# Fitting a nanobody to a YkgJ family protein

A site that mixes hydrophobic side chains, exposed backbone and charged groups asks several things of a binder at once. The binder must cover the nonpolar surface while supplying partners for the polar groups it takes out of water. Here the site belongs to a YkgJ family cysteine cluster protein from Candidatus Methanosuratincola, and the binder is a nanobody.

Target sequence, possibly one domain of the protein: MAELKFLTHSTKFKCMRCTRCCSLDVMLSSMEIRRLGASADRGWRTTKKSFRGGRLVCSLLDGDACTIYKERPMLCRVFPFIAIPESEFLETGFQVDPEAIRVSAPDNETYVIIYDTECPGIGEGDPPDPKELLDLTIRHLREMSETEPAGK

Starting nanobody: QVQLVESGGGSVQAGGSLRLSCAASGNTLSRLNTGWFRQAPGKEREGVAALTPLGRWRYYADSVKGRFTVSLDNAKNTVYLQMNSLKPEDTALYYCAARENLLPFFSSPEDEYDYWGQGTQVTVSA

Structure prediction before any mutation:
Amino acid sequence: MAELKFLTHSTKFKCMRCTRCCSLDVMLSSMEIRRLGASADRGWRTTKKSFRGGRLVCSLLDGDACTIYKERPMLCRVFPFIAIPESEFLETGFQVDPEAIRVSAPDNETYVIIYDTECPGIGEGDPPDPKELLDLTIRHLREMSETEPAGK
Amino acid sequence: QVQLVESGGGSVQAGGSLRLSCAASGNTLSRLNTGWFRQAPGKEREGVAALTPLGRWRYYADSVKGRFTVSLDNAKNTVYLQMNSLKPEDTALYYCAARENLLPFFSSPEDEYDYWGQGTQVTVSA
Repeated sequence: MAELKFLTHSTKFKCMRCTRCCSLDVMLSSMEIRRLGASADRGWRTTKKSFRGGRLVCSLLDGDACTIYKERPMLCRVFPFIAIPESEFLETGFQVDPEAIRVSAPDNETYVIIYDTECPGIGEGDPPDPKELLDLTIRHLREMSETEPAGK
Repeated sequence: QVQLVESGGGSVQAGGSLRLSCAASGNTLSRLNTGWFRQAPGKEREGVAALTPLGRWRYYADSVKGRFTVSLDNAKNTVYLQMNSLKPEDTALYYCAARENLLPFFSSPEDEYDYWGQGTQVTVSA
């Protein structure tokens, strides 16, 4: 079982342009599906893959550059991080790192941020902005909520 | 060692509803990401829905969006797939699957799921 790691004040990150995460099936909101068009896999609602340089990677990747970098899906923009309400951990029984950064949101929730330890950008560069990561996460959740099935 | 048991399948006419259940033992589903898959005769198995308990994120294949709803009942340690407005093309063997990787970024390919049920048949007649 992979261990959950939390963003702390000692955490550093810089995208190394390694394109490892471009092989992942990134979940898309309905708005992102429409915007990406043929570059989305509508069957599973993820980024579409193509074979390049011996790898199956996101079809929007050209070399080591995403052709829509500034317009990436929100989960691509927040990767390797994601913000989770701290209260959700109490329900799961996972313990929150005492040193984890807590970020307050306008909805009166306190969030912590977890990350993928296998991303090679972890440990590089500078501490990421926790508020920016939270804002992206909240926007994604809002857009997913707008696309929830009938009978919510 | 997690065990998953699906139930709730059956035959229904087009436009009808069914609720599939996936009861888990060996671990709490609140600590697992779960997904529903289906396989129709002569077709590849495909993802239908996924639930990530951290953040309570829910994802749906485009073909079922607006008709199917996934949910978790922690008290019963059971994941449900509520299927409304069923169509003949929804006829398939439905599988519940779970994985221990909790990052919510991914609809996971089926090879990333650690535990699988035996499946429950859904048949939708015209």

Numbering is sequential along each chain and follows no antibody scheme. Nothing here is measured in a laboratory: the structures are predicted, and each outcome is judged from the computed interface.

At the outset, the binder's CDR1 loop lies against target Thr92 and Phe94. CDR2 meets target Ile84, Glu88 and the helix bearing Leu141, while CDR3 reaches the surface around target Asp25, Trp44 and Phe79. Each candidate is made from the current lead, the best design so far, and compared with it.

## Arg56 to Ala

Swapping binder Arg56, in CDR2, to Ala is expected to reduce affinity. The arginine rests against target Glu88 and forms salt bridges with Glu88 and Glu91, neighbours on one face of a helix. Alanine has neither the reach nor the charge for this. That is a plausible cause, although the candidate cannot be placed reliably on the target. The starting design remains the lead.

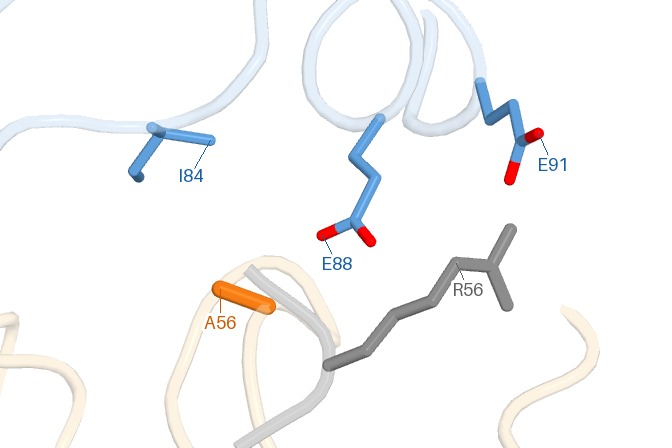
Binder Arg56 to Ala, with the old side chain in gray, the new one in orange, and target Ile84, Glu88 and Glu91 in blue. These views use one predicted model apiece and draw its polar contacts as dashes; the description keeps to bonds found in a majority of the models.

## Phe106 to Gly

Changing binder Phe106, in CDR3, to Gly is predicted to be advantageous, and this candidate becomes the lead. The phenyl ring lies against target Leu24 and Phe79, whereas glycine only grazes Asp25. Lost packing does not explain a gain. Glycine's flexibility may let the loop settle more comfortably along the target backbone.

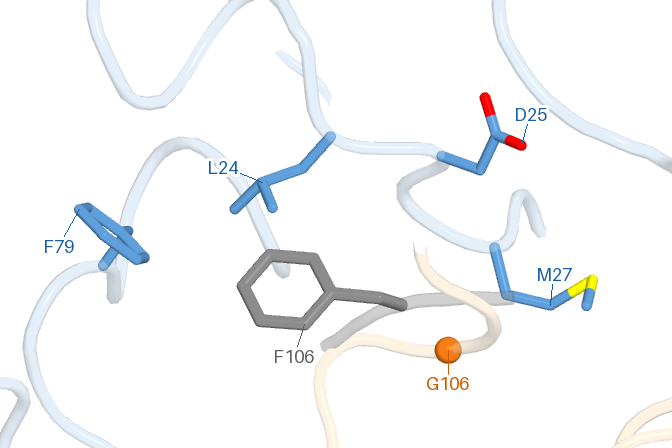
Binder Phe106 to Gly beside target Leu24, Asp25, Met27 and Phe79.

## Phe105 to Trp

With binder Phe105 swapped to Trp, predicted binding is improved. Phenylalanine sits among target Leu75 and the stretch from Val78 to Ile82. Tryptophan keeps Phe79 and Pro80, reaches Leu24 and hydrogen-bonds to the backbone of Leu75. The indole probably suits this spot because it combines a broad nonpolar face with an NH donor. Binder Ser30 also gains a hydrogen bond to the backbone of target Glu91. Trp105 is carried forward with Gly106.

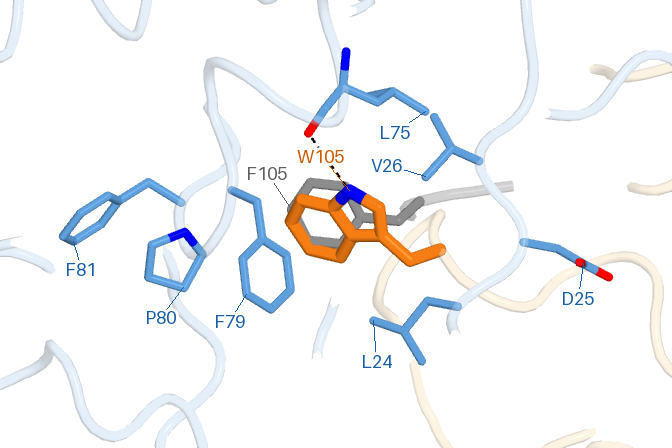
Binder Phe105 to Trp among target Leu24, Leu75, Phe79, Pro80 and Phe81.

## Pro53 to Thr, Ser107 to Ile and Ser108 to Gly

A candidate combining binder Pro53 to Thr, Ser107 to Ile and Ser108 to Gly ranks far lower and is dropped. In CDR2, position 53 loses a faint contact with target Glu88. In CDR3, Ile107 presses on target Trp44, which Ser107 only brushes, and Gly108 gives up the serine's hydrogen bonds to target Asp25 and Trp44. Trading polar bonds for bulk may be costly, but the swaps cannot be judged separately.

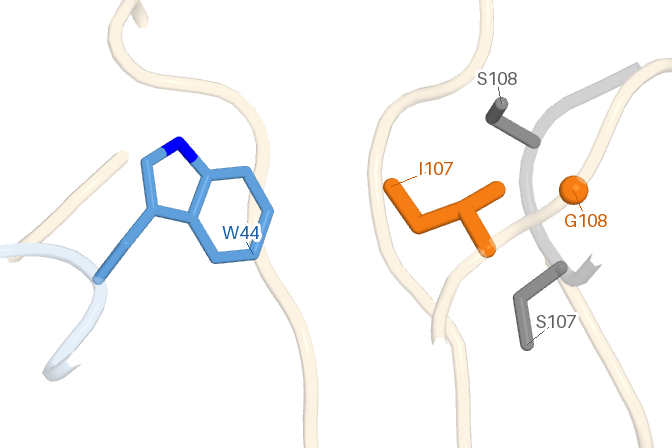
Binder Ser107 to Ile and Ser108 to Gly near target Trp44, with the old binder laid onto the new pose.

## Ser107 to Leu

On its own, binder Ser107 to Leu is predicted to be severely damaging. Serine lightly touches target Met27 and Trp44, and the leucine candidate yields no dependable arrangement to compare. Those neighbours might seem to invite a hydrophobic residue, but the result suggests that there is little room for one. Ser107 stays.

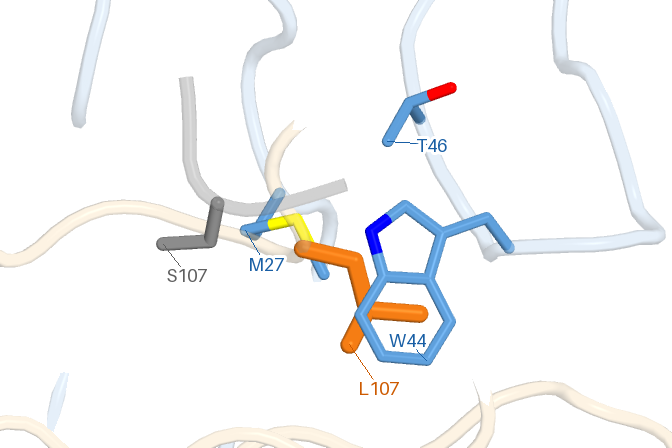
Binder Ser107 to Leu, laid onto the earlier design's pose, near target Met27, Trp44 and Thr46.

## Ala50 to Pro, Leu54 to Arg and Gly55 to Pro

Together, the CDR2 swaps Ala50 to Pro, Leu54 to Arg and Gly55 to Pro are expected to reduce affinity. Pro50 retains the contact with target Trp44. Arg54 forms a salt bridge with target Glu88, which Pro55 also touches, but gives up leucine's packing against Ile84 and Phe89. The binder shifts, and its Arg56 no longer rests on Glu88. The new charge pair may not repay the lost hydrophobic contact, or the prolines may strain the loop. None is kept.

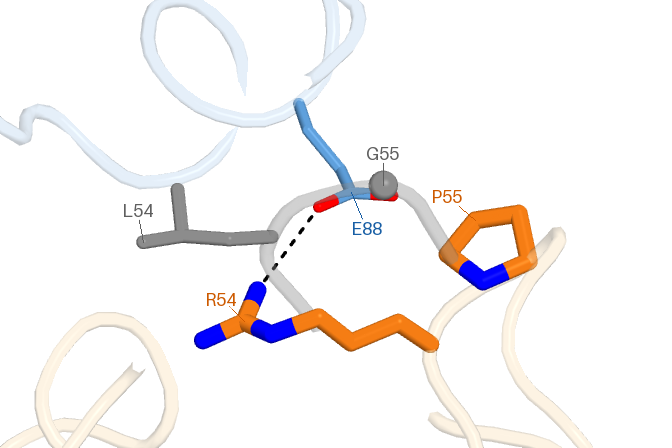
Binder Leu54 to Arg and Gly55 to Pro beside target Glu88, with the old binder superposed on the new pose.

## Ala50 to Gly, Arg56 to Phe and Leu102 to Ile

Predicted binding is greatly reduced when binder Ala50 goes to Gly, Arg56 to Phe and Leu102 to Ile. Gly50 loses touch with target Trp44. Phe56 still lies on target Glu88 but cannot form the salt bridges, while Ile102 meets target Leu4 and Phe94 as leucine does. The lost charge is a reasonable suspect, given the earlier alanine result at 56, though its share is unknown. The current lead stands.

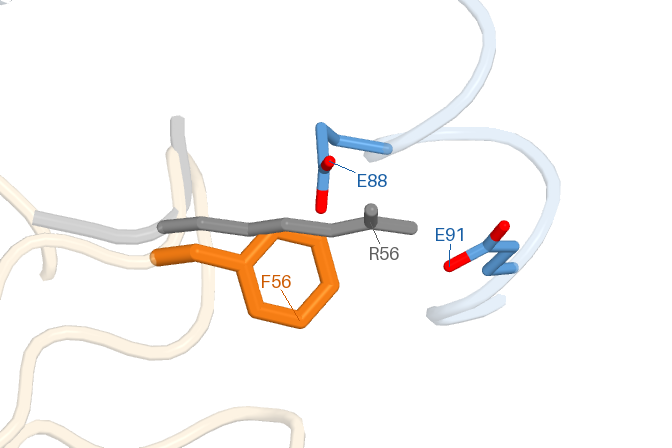
Binder Arg56 to Phe facing target Glu88 and Glu91.

## Arg58 to Thr, Gly106 to Phe and Ser107 to Thr

The candidate with binder Arg58 to Thr, Gly106 to Phe and Ser107 to Thr ranks lower and is set aside. Position 58 skims target Met144 either way. In the current lead, Gly106 makes a main-chain hydrogen bond with the backbone of target Asp25, and Phe106 replaces it with simple packing. Thr107 leans more firmly on target Met27 and Trp44. The added packing may be worth less than the backbone bond, consistent with the earlier preference for glycine.

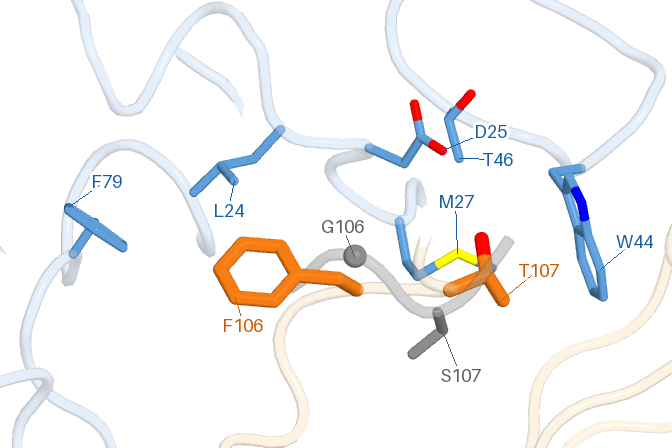
Binder Gly106 to Phe and Ser107 to Thr near target Leu24, Asp25, Met27 and Trp44.

## Glu100 to Ser

Swapping binder Glu100, in CDR3, to Ser is predicted to be damaging, so the lead is unchanged. Glutamate makes only glancing contact with target Ala2, and serine has no lasting partner. Elsewhere, binder Trp57 loses target Thr137, and binder Asn74 loses a hydrogen bond to target Glu91. The local contacts explain little, and the effect may be indirect.

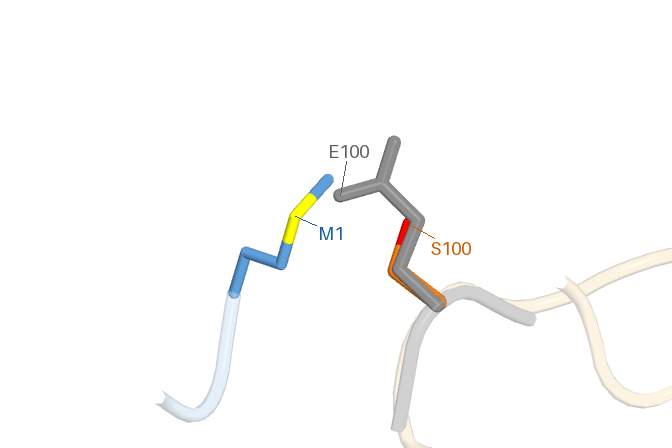
Binder Glu100 to Ser near target Met1.

## Glu112 to Lys

Binder Glu112 to Lys is expected to reduce affinity sharply and is not retained. Neither residue makes persistent contact with the target, so no direct interaction accounts for the result. Hydrogen bonds from binder Ser30 and Asn74 to target Glu91 disappear. Reversing a charge could alter the shape of CDR3 or its longer-range electrostatics.

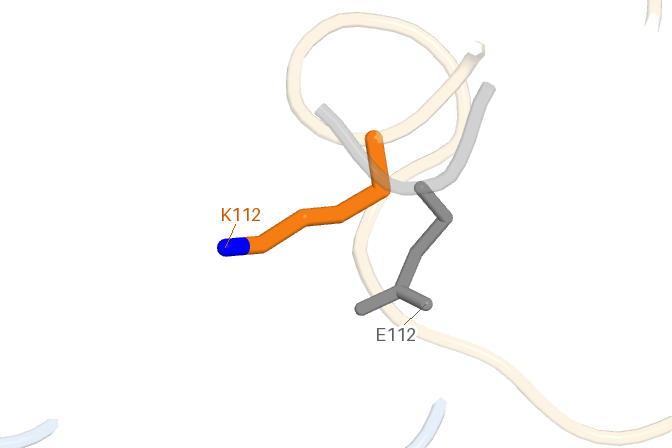
Binder Glu112 to Lys, with no target residue close enough to be drawn.

## Pro53 to Phe

Changing binder Pro53 to Phe gives a candidate that ranks far lower. Proline hardly reaches target Glu88, whereas phenylalanine lies against Ile82 and Ile84. The match looks chemically sensible, yet binder Ser30 and Asn74 again lose their bonds to target Glu91. Proline, which stays, may be valuable for holding CDR2 in shape.

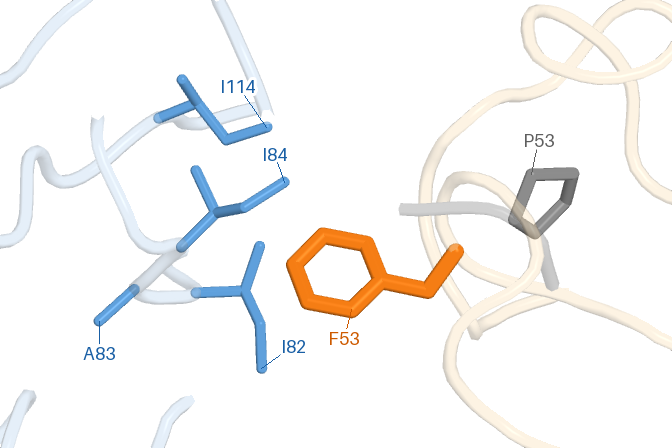
Binder Pro53 to Phe near target Ile82, Ile84 and Ile114, with the old binder laid onto the new pose.

## Gly55 to Met

Binder Gly55 to Met is predicted to be strongly damaging. Glycine sits at the edge of contact with target Ile84, Pro85, Glu88 and Leu141. Methionine settles against Ile82, Ile84 and Leu141, but binder Arg56 loses its packing on Glu88, and binder Trp57 its contact with target Thr137. A side chain here probably disturbs the turn that positions those neighbours. Gly55 is retained.

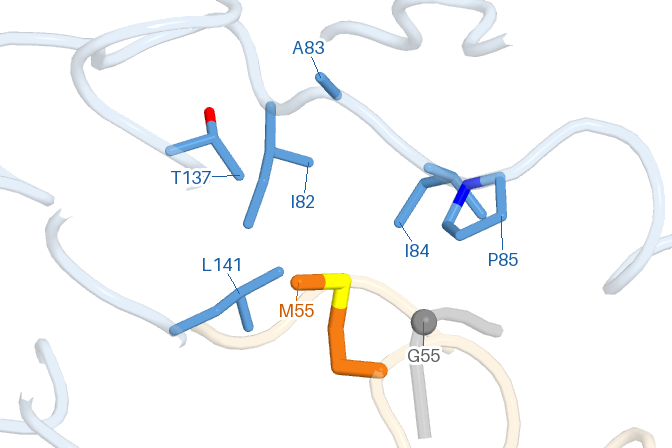
Binder Gly55 to Met among target Ile82, Ile84, Thr137 and Leu141.

## Trp57 to Ile

Predicted binding is reduced by swapping binder Trp57 to Ile. The indole spans target Leu75, Ile82 and the helical residues Thr137, His140 and Leu141. Isoleucine keeps only Leu141. Hydrophobic character alone seems insufficient where a wide ring can bridge separate parts of the target, and the lead keeps Trp57.

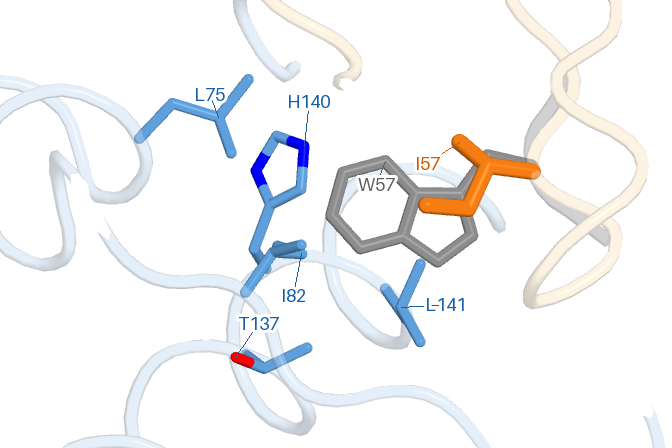
Binder Trp57 to Ile against target Leu75, Ile82, Thr137, His140 and Leu141.

## Leu54 to Ile

The swap of binder Leu54 to Ile ranks lower and is not adopted. Both isomers touch target Ile84 and Phe89, but isoleucine exchanges Glu88 for Thr92 and Phe94. In the binder framework, Asp62 loses its backbone hydrogen bond with target Gly43. Branching closer to the main chain may change how the whole binder sits.

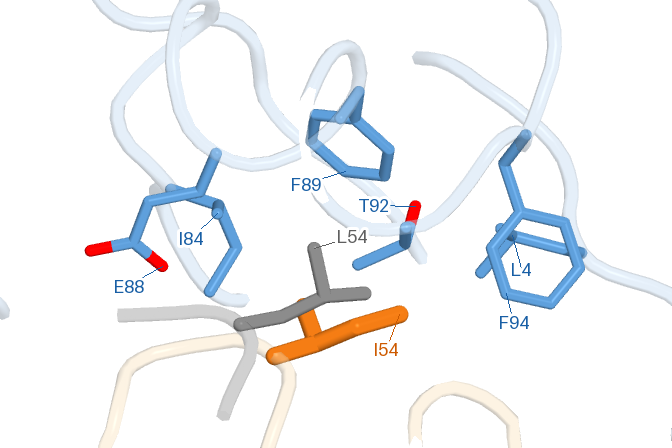
Binder Leu54 to Ile among target Ile84, Glu88, Phe89, Thr92 and Phe94.

## Glu100 to Ser, Ser108 to Gly and Pro109 to Asn

Combining binder Glu100 to Ser, Ser108 to Gly and Pro109 to Asn is expected to enhance affinity, and all three enter the lead. Position 100 remains marginal, beside target Ala2. Gly108 gives up serine's contacts with target Trp44 but bonds to Asp25 through its backbone, while binder Ser107 gains a hydrogen bond to Trp44. Where Pro109 merely rests on Asp25, Asn109 adds hydrogen bonds involving its own backbone and that of Asp25. Binder Glu112 now touches target Leu24, though binder Asp62 loses a salt bridge with target Arg42.

Proline lacks a backbone NH, so replacing it offers a plausible route to this richer network. Still, no swap earns the credit alone, and Ser100 and Gly108 both also occur in lower-ranking candidates.

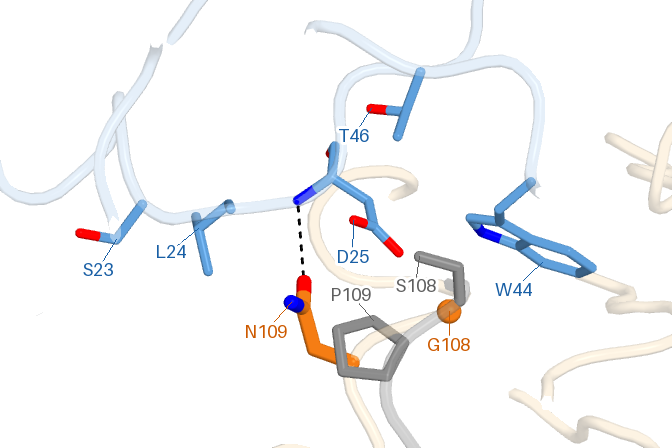
Binder Ser108 to Gly and Pro109 to Asn beside target Ser23, Leu24, Asp25 and Trp44.

## Leu54 to Ile, Gly108 to Ser and Glu112 to Asp

With binder Leu54 to Ile, Gly108 to Ser and Glu112 to Asp, predicted binding is reduced. Ile54 gains target Phe94 but loses Glu88 and Thr92, and binder Arg31 also lets go of Thr92. Ser108 adds a hydrogen bond to target Asp25, and Asp112 trades target Leu24 for a salt bridge with target Arg55. These polar gains apparently fail to cover the losses. Ile54, already unfavorable alone, may contribute. The current lead stands.

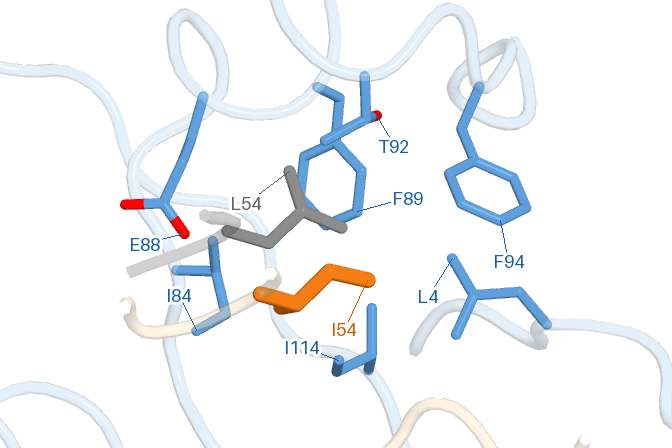
Binder Leu54 to Ile near target Leu4, Ile84, Glu88, Phe89, Thr92 and Phe94.

## Leu32 to Tyr

Binder Leu32 to Tyr, in CDR1, is predicted to be tolerated, ranking about level with the current lead. Neither side chain engages the target steadily, which may explain the indifference, although binder Ser107 loses its hydrogen bond to target Trp44. The swap is not carried forward.

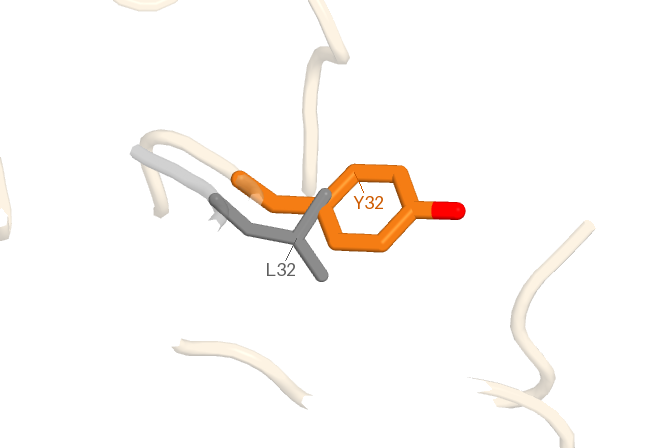
Binder Leu32 to Tyr, with no target residue near enough to appear.

## The resulting design

The best design overall carries Glu100 to Ser, Phe105 to Trp, Phe106 to Gly, Ser108 to Gly and Pro109 to Asn, all in CDR3. It ranks far higher than the starting nanobody, and its interface is predicted with confidence.

Final sequence: QVQLVESGGGSVQAGGSLRLSCAASGNTLSRLNTGWFRQAPGKEREGVAALTPLGRWRYYADSVKGRFTVSLDNAKNTVYLQMNSLKPEDTALYYCAARSNLLPWGSGNEDEYDYWGQGTQVTVSA

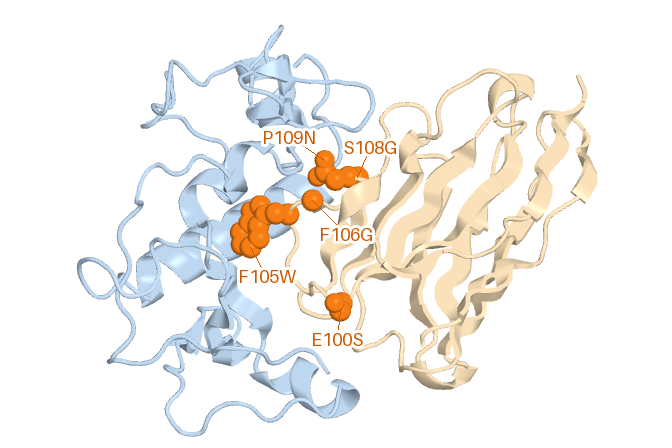
The whole final complex, with the target in pale blue, the binder in pale orange and the side chains that differ from the start as orange spheres.

## What this target wants from a binder

The predictions favor broad aromatic side chains at binder positions 57 and 105. Trp57 bridges target Ile82, His140 and Leu141. Trp105 covers target Leu24 and Phe79 to Phe81 while bonding to the backbone of Leu75.

Beyond Trp105, they favor small or polar binder residues. Gly106 pairs with the backbone of target Asp25, and Ser107 bonds to target Trp44. Gly108 and Asn109 extend the network around Asp25, though they are supported only as a set with Ser100.

In CDR2, the preferred pattern is Leu54 against target Ile84 and Phe89, a positive Arg56 beside target Glu88, and compact Pro53 and Gly55 shaping the loop.

The swaps to avoid, on these predictions, add bulk at binder positions 53, 55, 106 or 107, remove the charge at 56, shrink the ring at 57, alter the branching at 54 or put lysine at 112. Several of these create new hydrophobic contacts and still rank lower, so any added packing should be weighed against the hydrogen bonds and neighbouring contacts it displaces.